# Fitting an antibody to a streptococcal acetoin utilization protein

How can an antibody cover hydrophobic side chains when charged ones lie all around them? This site mixes valines, prolines and a leucine with glutamates, aspartates and lysine, across helices, strands and loops. Burying nonpolar surface is generally favorable, but taking water away from a charge has a cost.

The target is a truncated acetoin utilization protein from Streptococcus thermophilus, possibly a single domain: MTKFLELLQIKMYSMLFLEISGYGQDGIRIGLEVPDNPHVLEKIANLISSENLNIERTIVAPKTDPMLCVELQVEGDVEPEHLKEVFVEAGVTVTEIAETEAKELD

The starting binder is an antibody Fv: VH: QVQLKQSGPGLVAPSQSLSITCTVSGFSLTDRGVSWVRQPPGKGLEWLGVIFRRGFADYNSALKSRLTISKDNSKSQVFLKMNSLQSEDTARYYCASLTPNEFVMAYWGQGTSVTVSA VL: DVLMTQSPLSLPVSLGDQASISCRSSQSFLSENDIKSLEWYLQKPGQSPKLLIYKLSNRFSGVPNRFSGSGSGTDFTLKISRVEAEDLGVYYCFQSLPFSRTFGGGTKLEIK

Predicted starting complex, target first:
Amino acid sequence: MTKFLELLQIKMYSMLFLEISGYGQDGIRIGLEVPDNPHVLEKIANLISSENLNIERTIVAPKTDPMLCVELQVEGDVEPEHLKEVFVEAGVTVTEIAETEAKELD
Amino acid sequence: QVQLKQSGPGLVAPSQSLSITCTVSGFSLTDRGVSWVRQPPGKGLEWLGVIFRRGFADYNSALKSRLTISKDNSKSQVFLKMNSLQSEDTARYYCASLTPNEFVMAYWGQGTSVTVSA
Amino acid sequence: DVLMTQSPLSLPVSLGDQASISCRSSQSFLSENDIKSLEWYLQKPGQSPKLLIYKLSNRFSGVPNRFSGSGSGTDFTLKISRVEAEDLGVYYCFQSLPFSRTFGGGTKLEIK
Repeated sequence: MTKFLELLQIKMYSMLFLEISGYGQDGIRIGLEVPDNPHVLEKIANLISSENLNIERTIVAPKTDPMLCVELQVEGDVEPEHLKEVFVEAGVTVTEIAETEAKELD
Repeated sequence: QVQLKQSGPGLVAPSQSLSITCTVSGFSLTDRGVSWVRQPPGKGLEWLGVIFRRGFADYNSALKSRLTISKDNSKSQVFLKMNSLQSEDTARYYCASLTPNEFVMAYWGQGTSVTVSA
Repeated sequence: DVLMTQSPLSLPVSLGDQASISCRSSQSFLSENDIKSLEWYLQKPGQSPKLLIYKLSNRFSGVPNRFSGSGSGTDFTLKISRVEAEDLGVYYCFQSLPFSRTFGGGTKLEIK
């Protein structure tokens, strides 16, 4: 009984995480690791805007103080490797990058 | 051979704007970023900003409201503009190119001296 | 912004001495990629700055092997095993953590 409830709870959290992270959206999901400095999210947004892209969703979570994990769902016509290069040149660690499709999650 | 050559005014009145041009050779501005650094007389280095190869610019947060860095890739020129100059902006202003893979300031211009006299 | 504090402000040496210059950051360099964001520059009198060390410990082209960089966390050191006359000048540490780029205040290496 307890293991079944734990497995069910894990599945529910995974589905909620995918929905919040924008897995069912057309575009690119990109994961970043940045220090928790003033204006860091503003600078990330400015960098994406300078590429004529839109941020659809943002998830920010602590990692190891003072580091943050930032997950972005980005909309626009760009190759994933191009977007990765933009952040790498600015000194930002890219932890994940993947294309996403606008469809229902299974 | 990588070279950076700077040109600009030597003397600027208070509250006026500063414009410095950095002309680069030996590389393309589409391949490398360029940083700007200044040094007041007898003092240390102060990083001002950078323009990356794709045109994104980032700035020293304390000076961001007064700074603009732009470039013309076809002319191999990078521009620094600073508004509302005061006496504390008196300094030697440098441009430096970044290495293409490590993004470090490996090649420096000669610098141009700017005096803001009251 | 990340503050870089250098010590000492002035370092008088005799030629042939070992010299050690310290740089301390206000923010800890926690990841392996963070330590790759530390650099050292030398400015000789009347000259533009020159890159010495990048990615914490890598000597730039043409830099003698008597220069070495090390450190972790908030504490970083540049060592010169045997000071020569051409090594005199002001040394700056520099950090380039994401969206933050700052120089240390400088350490003047000079003859006693």

All structures and binding effects described here come from computational prediction, not from laboratory measurement. Residues are numbered sequentially along each chain, without an antibody numbering scheme. Each trial mutates the best design so far, called the reference, and is compared with it.

## Trial 1: Light-chain Asp34 to Phe

Light-chain Asp34, in CDR-L1, has no lasting contact with the target. Does mutating it to Phe make a better binder?

Result: Yes, it is predicted to, and this variant becomes the reference. The ring lies against target Glu33, Val34, Pro35 and Met67. The gain may come from these contacts, from removing a negative charge near target Glu33, or from both.

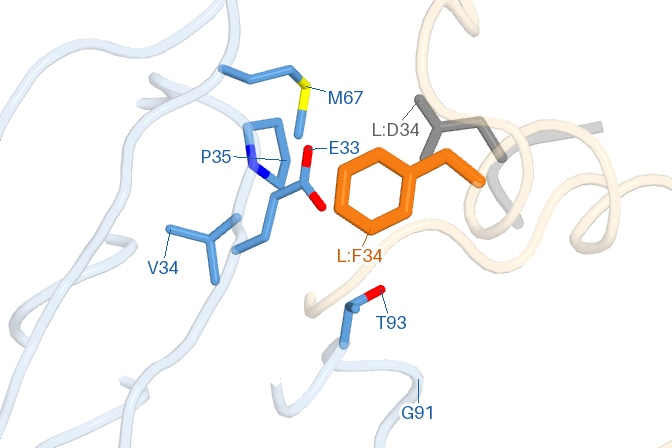
Light-chain Asp34 to Phe, with the old side chain gray, the new one orange, and target residues including Glu33, Val34, Pro35 and Met67 blue. These views use one predicted model apiece and draw its polar contacts as dashes; the text goes by what most predictions agree on, which may be fewer bonds.

## Trial 2: Heavy-chain Gly33 to Asp

Heavy-chain Gly33, in CDR-H1, just grazes target Glu89. Is Asp an upgrade?

Result: No, a large predicted downgrade, and Gly stays. The variant cannot be placed on the target with confidence. Asp probably adds both bulk and a repelling charge beside target Glu89.

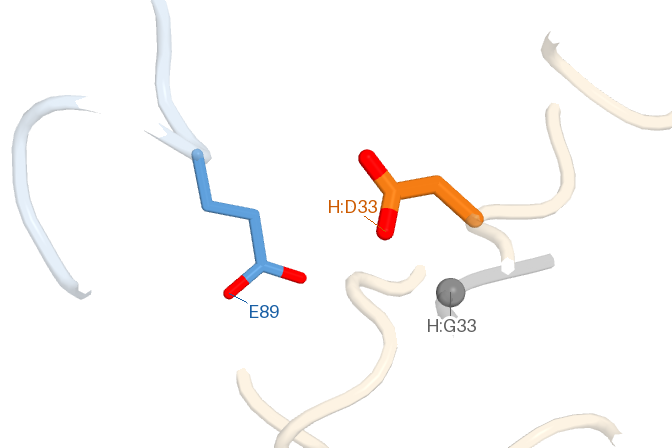
Heavy-chain Gly33 to Asp, with target Glu89.

## Trial 3: Heavy-chain Phe56 to Trp

Heavy-chain Phe56, in CDR-H2, rests against Asn46 and Leu47 on a target helix. Is there any binding penalty from Trp?

Result: None is predicted, and no bonus either, so Phe stays. Trp keeps the contact with target Leu47 and hydrogen-bonds to target Asn46. Either ring seems able to cover the leucine, while the new bond may merely replace one with water.

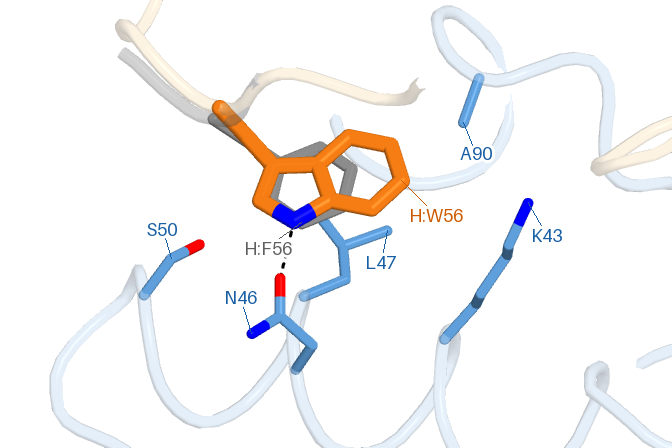
Heavy-chain Phe56 to Trp, with target Asn46, Leu47 and Ser50.

## Trial 4: Heavy-chain Tyr59 to Arg

Heavy-chain Tyr59, in CDR-H2, makes only glancing contact with target Lys43. Would the Arg variant hurt the binder's grip?

Result: Yes, it is expected to weaken binding, and Tyr is kept. Arg touches target Lys43 just as lightly, so the contacts do not explain the loss. Repulsion between the positive charges is one possibility.

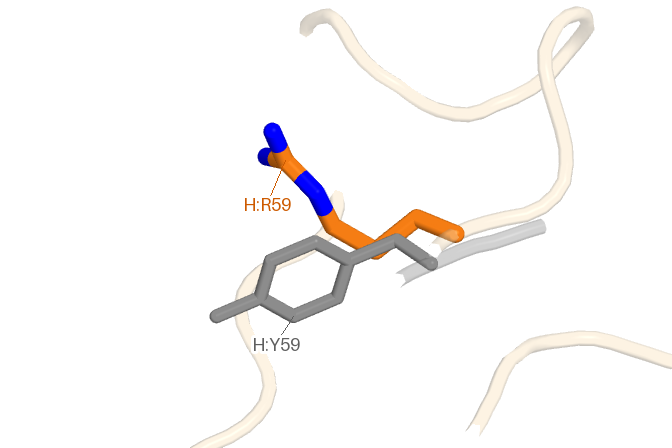
Heavy-chain Tyr59 to Arg, with no target residue near enough to draw.

## Trial 5: Light-chain Pro98 to Glu

Light-chain Pro98, in CDR-L3, nestles against target Pro35, Gly91 and Val92. Does Glu make this a better binder?

Result: No, a far worse one in the prediction, with no reliable bound arrangement. Pro stays. Glu likely pushes a charge into a nonpolar patch, while giving up the ring that restrains the loop's backbone.

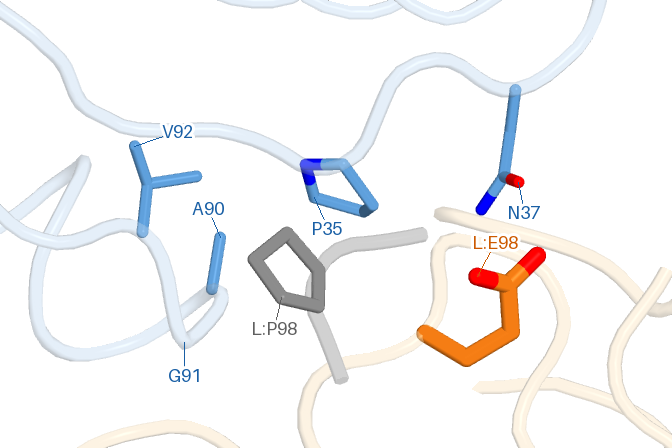
Light-chain Pro98 to Glu, laid onto the reference pose, with target Pro35, Gly91 and Val92.

## Trial 6: Light-chain Phe34 to Met

Light-chain Phe34, carried forward from trial 1, touches target Glu33, Val34, Pro35 and Met67. Is Met an upgrade?

Result: No, more of a sidegrade as modelled, so the reference keeps Phe. The methionine meets target Pro66 and Met67. Since different contacts give a similar outcome, the ring's particular fit appears dispensable.

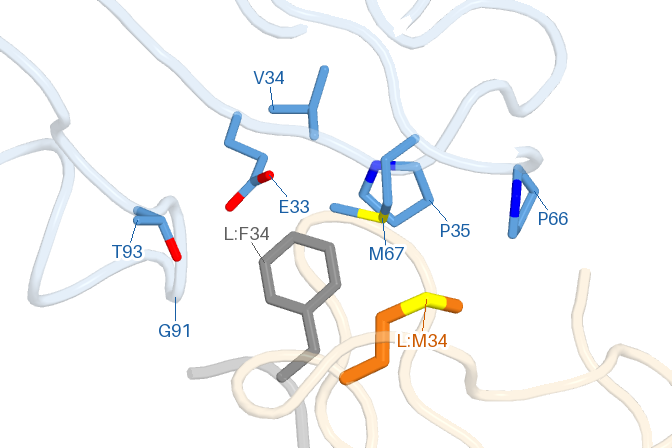
Light-chain Phe34 to Met, with target Glu33, Pro35, Pro66 and Met67.

## Trial 7: Light-chain Phe99 to Leu

Light-chain Phe99, in CDR-L3, sits among target Val40, Lys43, Ile44, Leu47 and Val92, and its backbone hydrogen-bonds to that lysine. Is there any binding penalty from Leu?

Result: Yes, a large predicted penalty, and Phe is retained. No dependable complex emerges. Leu is also hydrophobic, but it is smaller and branched, and probably cannot fill the space that the flat ring occupies.

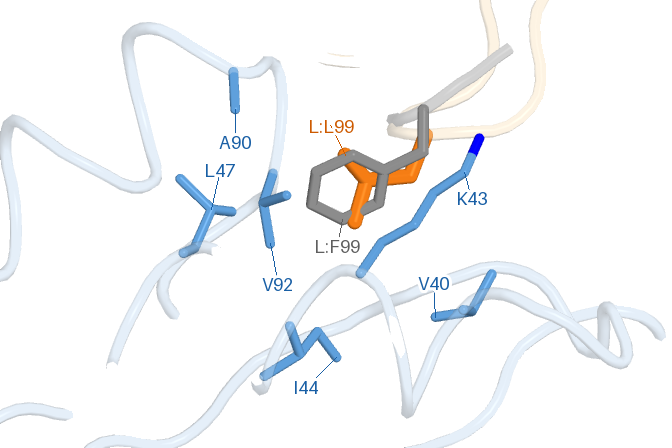
Light-chain Phe99 to Leu, with target Val40, Lys43, Ile44, Leu47 and Val92.

## Trial 8: Light-chain Asn33 to Arg

Light-chain Asn33, in CDR-L1, only brushes target Thr93 in the reference. Would the Arg variant hurt the binder's grip?

Result: Yes, computed binding weakens, and Asn stays. Arg forms a salt bridge with target Glu33 and leans on target Thr93, while light-chain Phe29 gains contact with target Pro66. However, the arginine's charged tip also comes close to target Lys63. That placement may cost more than the salt bridge returns.

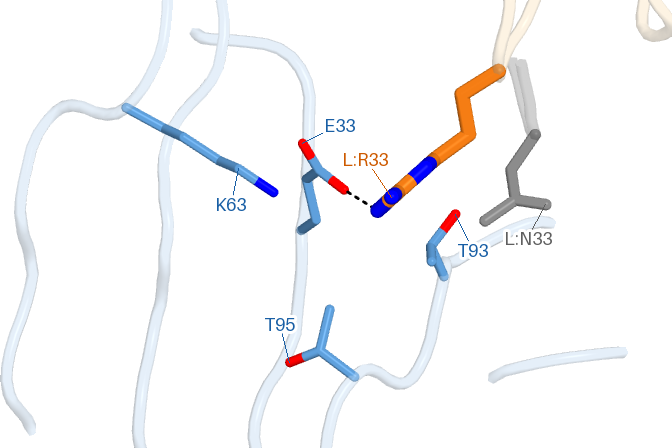
Light-chain Asn33 to Arg, with target Glu33, Lys63 and Thr93.

## Trial 9: Light-chain Pro98 to Met

The ring of light-chain Pro98 lies against target Pro35, Gly91 and Val92. Does Met, which is nonpolar and flexible, make a better binder?

Result: No, it is predicted to make a worse one, so Pro remains. Met touches target Val92 and forms a backbone-to-backbone hydrogen bond with target Gly91, but loses target Pro35. The setback is smaller than with Glu, suggesting that nonpolar character helps but proline's shape and rigidity matter too.

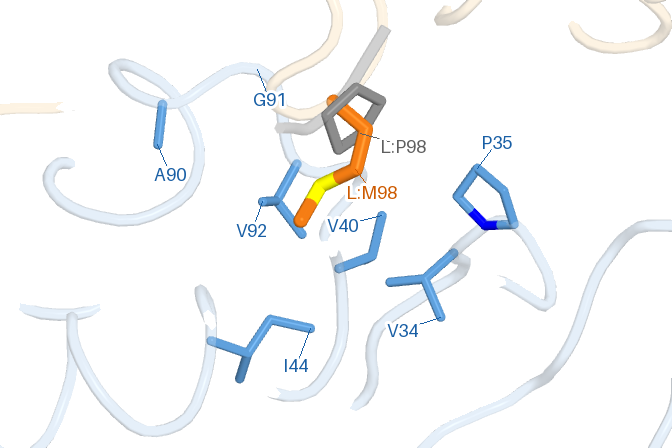
Light-chain Pro98 to Met, with target Pro35, Gly91 and Val92.

## Trial 10: Light-chain Phe34 to Ala

Light-chain Phe34 spreads across target Glu33, Val34, Pro35 and Met67. Is Ala, with just a methyl side chain, an upgrade?

Result: Yes, a predicted upgrade, and the new reference. Ala touches target Pro66, as light-chain Phe29 now does. Light-chain Leu30 settles against target Asp65, and their backbones hydrogen-bond. A small, uncharged residue apparently lets CDR-L1 draw closer to this stretch of the target. The earlier benefit of Phe may therefore owe much to removing Asp.

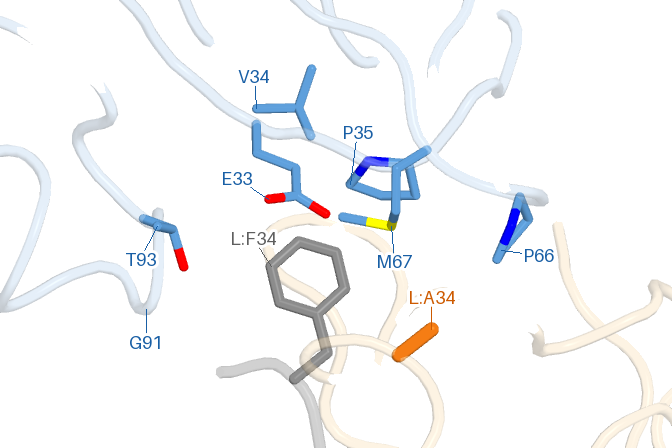
Light-chain Phe34 to Ala, with target Glu33, Pro35, Pro66 and Met67.

## Trial 11: Heavy-chain Asp58 to Ser

Heavy-chain Asp58, in CDR-H2, lies against target Lys43 and forms a salt bridge with it. Is there any binding penalty from Ser?

Result: Yes, the computed penalty is large, and Asp stays. The variant's position on the target becomes uncertain. Short, neutral Ser presumably leaves the lysine without a compensating charge, right where light-chain Phe99 helps cover it.

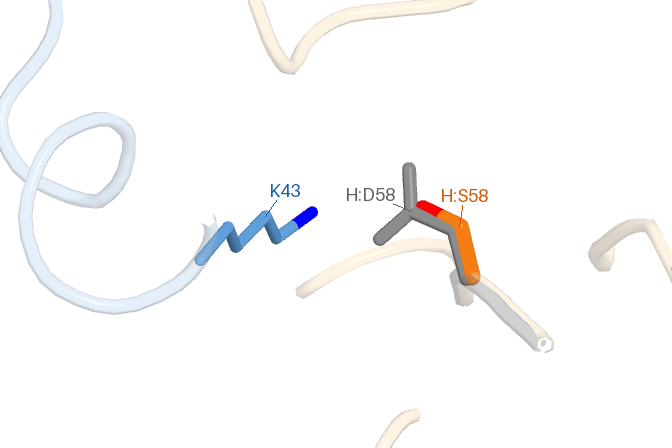
Heavy-chain Asp58 to Ser, laid onto the reference pose, with target Lys43.

## Trial 12: Heavy-chain Phe52 to Leu

Heavy-chain Phe52, in CDR-H2, rests on Glu89 and Ala90 of a target helix. Would the Leu variant hurt the binder's grip?

Result: No, binding is expected to hold steady, and the reference keeps Phe. Leu touches the same target residues. In contrast to light-chain position 99, this position seems to accept nonpolar bulk without a ring.

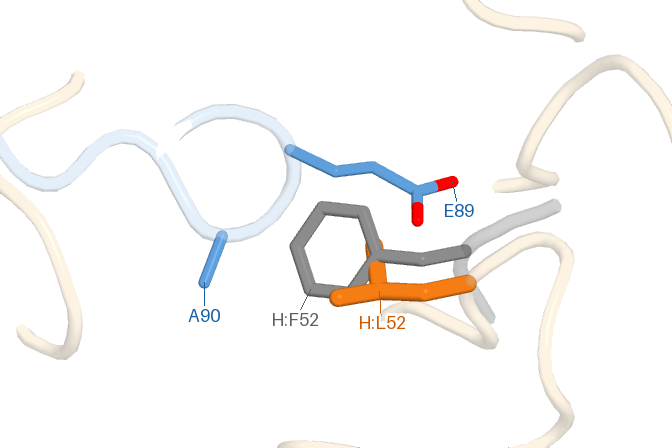
Heavy-chain Phe52 to Leu, with target Glu89 and Ala90.

## Trial 13: Heavy-chain Glu102 to Gly

Heavy-chain Glu102, in CDR-H3, has no consistent partner on the target. Does Gly make this a better binder?

Result: Yes, it does in the prediction, and the variant becomes the reference. Gly has no consistent partner either, and the new contacts appear elsewhere. Heavy-chain Arg54 presses against target Glu89 and hydrogen-bonds to it through its own backbone, while heavy-chain Ser61, in the framework, meets target His39. Removing a negative charge near an acidic surface, or making the loop more flexible, may let the heavy chain seat better.

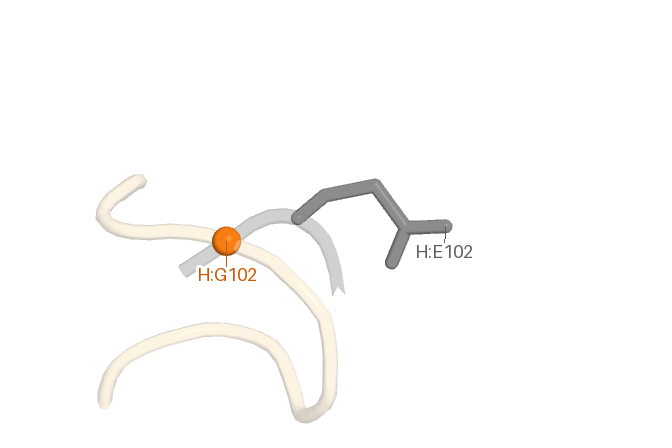
Heavy-chain Glu102 to Gly, with no target residue near enough to draw.

## Trial 14: Light-chain Asn33 to Lys

In the current reference, light-chain Asn33 hydrogen-bonds to target Glu33 and Thr93. Is Lys an upgrade?

Result: No, a predicted sidegrade, so Asn stays. Lys hydrogen-bonds to target Thr93 and the backbone of target Gly91. Light-chain Phe99 gains contact with target Ile44, but light-chain Ser31 loses its hydrogen bond to target Glu33. These changes may roughly cancel. Positive charge alone thus seems not to explain the loss with Arg, although that trial uses an earlier reference.

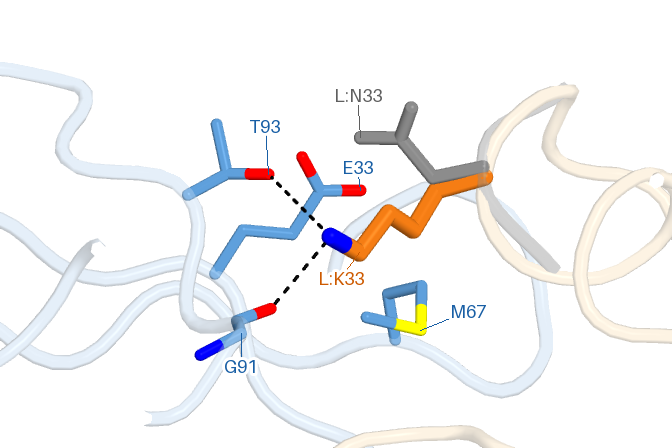
Light-chain Asn33 to Lys, with target Glu33, Gly91 and Thr93.

## Trial 15: Light-chain Phe29 to Leu

Light-chain Phe29, in CDR-L1, leans on target Pro66. Is there any binding penalty from Leu?

Result: Yes, a penalty is predicted, and Phe is kept. Leu still reaches target Pro66, but neighboring contacts shift. Light-chain Gln27 loses its hydrogen bond to the backbone of target Asp36, and target Asp65 loses its packing with light-chain Leu30 and its backbone bond with light-chain Ser31. In exchange, the backbone of light-chain Ser28 bonds to target Asp65, and light-chain Ala34 meets target Met67. The ring may hold the whole loop in a more favorable position.

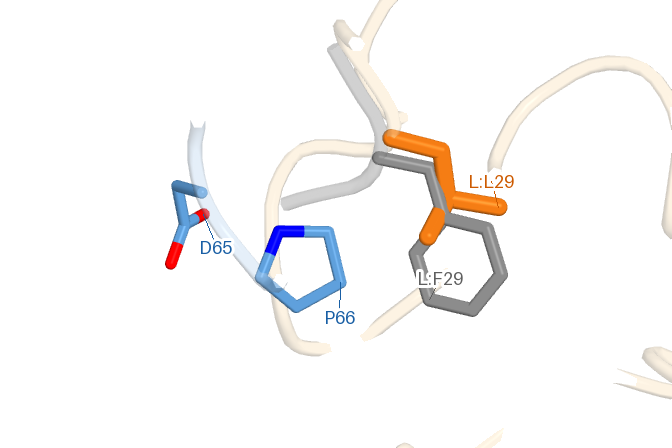
Light-chain Phe29 to Leu, with target Asp65 and Pro66.

## Trial 16: Heavy-chain Phe56 to Asn

Heavy-chain Phe56 covers target Leu47 in this reference. Would the Asn variant hurt the binder's grip?

Result: Yes, it is predicted to weaken binding greatly, leaving no trustworthy placement on the target. Phe stays. Given that Trp is tolerated, the likely need is for a broad hydrophobic face, which small, polar Asn cannot offer.

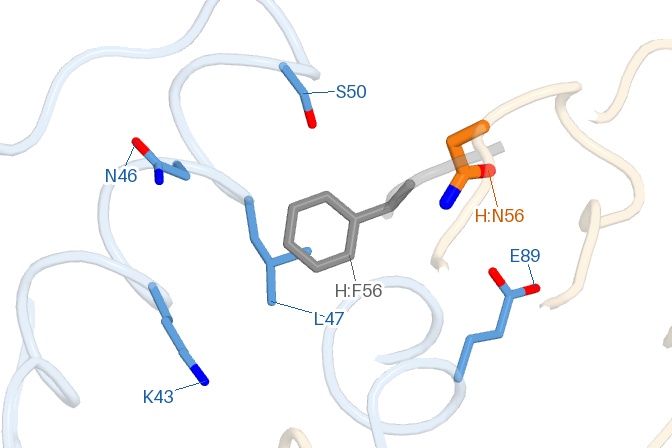
Heavy-chain Phe56 to Asn, with target Asn46, Leu47 and Ser50.

## Trial 17: Heavy-chain Phe52 to Tyr

Heavy-chain Phe52 still touches target Glu89 and Ala90. Does Tyr, which adds a hydroxyl, make a better binder?

Result: No, modelled binding is about the same, and Phe stays. Tyr meets the same target residues, and its hydroxyl finds no hydrogen-bond partner on the target. As with Leu, covering this surface appears to be enough.

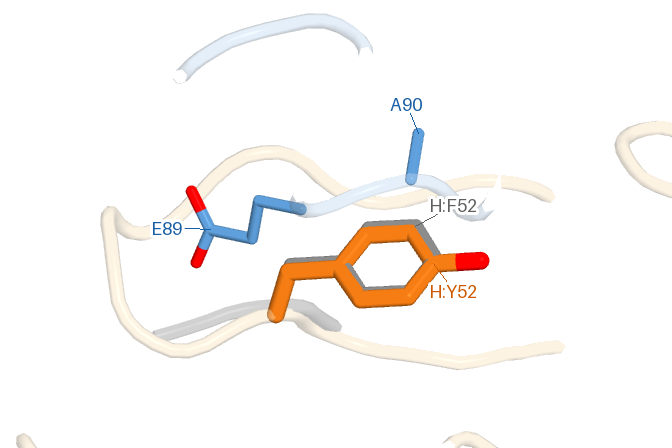
Heavy-chain Phe52 to Tyr, with target Glu89 and Ala90.

## Light-chain Asp34 to Ala with heavy-chain Glu102 to Gly

The best design is the reference from trial 13, which differs from the start by these two mutations. It is predicted to be a far better binder than the starting design, though confidence in its interface is only moderate.

Its sequence is: VH: QVQLKQSGPGLVAPSQSLSITCTVSGFSLTDRGVSWVRQPPGKGLEWLGVIFRRGFADYNSALKSRLTISKDNSKSQVFLKMNSLQSEDTARYYCASLTPNGFVMAYWGQGTSVTVSA VL: DVLMTQSPLSLPVSLGDQASISCRSSQSFLSENAIKSLEWYLQKPGQSPKLLIYKLSNRFSGVPNRFSGSGSGTDFTLKISRVEAEDLGVYYCFQSLPFSRTFGGGTKLEIK

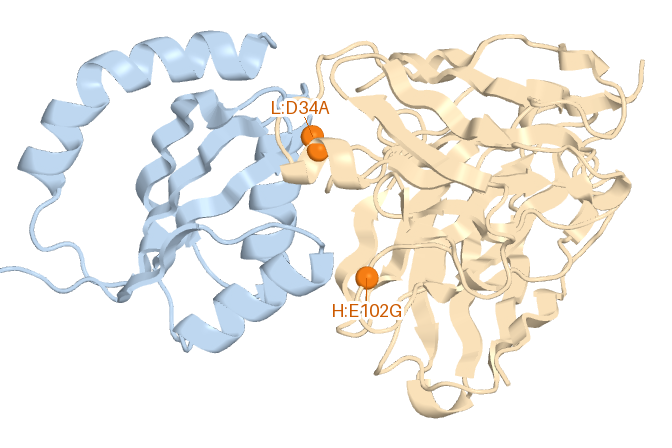
The whole final complex, with the target pale blue, the binder pale orange, and side chains that differ from the start as orange spheres.

What does this target want from a binder? The predictions favor a closely fitted nonpolar center: light-chain Pro98 against target Pro35, Gly91 and Val92, light-chain Phe99 beside target Lys43 and Val92, and an aromatic ring at heavy-chain position 56 over target Leu47. They also favor a carboxylate at heavy-chain position 58 to pair with target Lys43.

Around that center, they favor Phe at light-chain position 29 and a small, uncharged residue at light-chain position 34, which seem to help CDR-L1 lie along target Asp65 and Pro66. Gly is preferred to the acidic residues tried at heavy-chain positions 33 and 102. There is more freedom at heavy-chain position 52, which accepts Phe, Leu or Tyr, and at light-chain position 33, which accepts Asn or Lys.

The predictions argue against Arg at light-chain position 33 or heavy-chain position 59, against shrinking the central aromatic residues or replacing light-chain Pro98, and against acidic side chains near this interface that have no positive partner.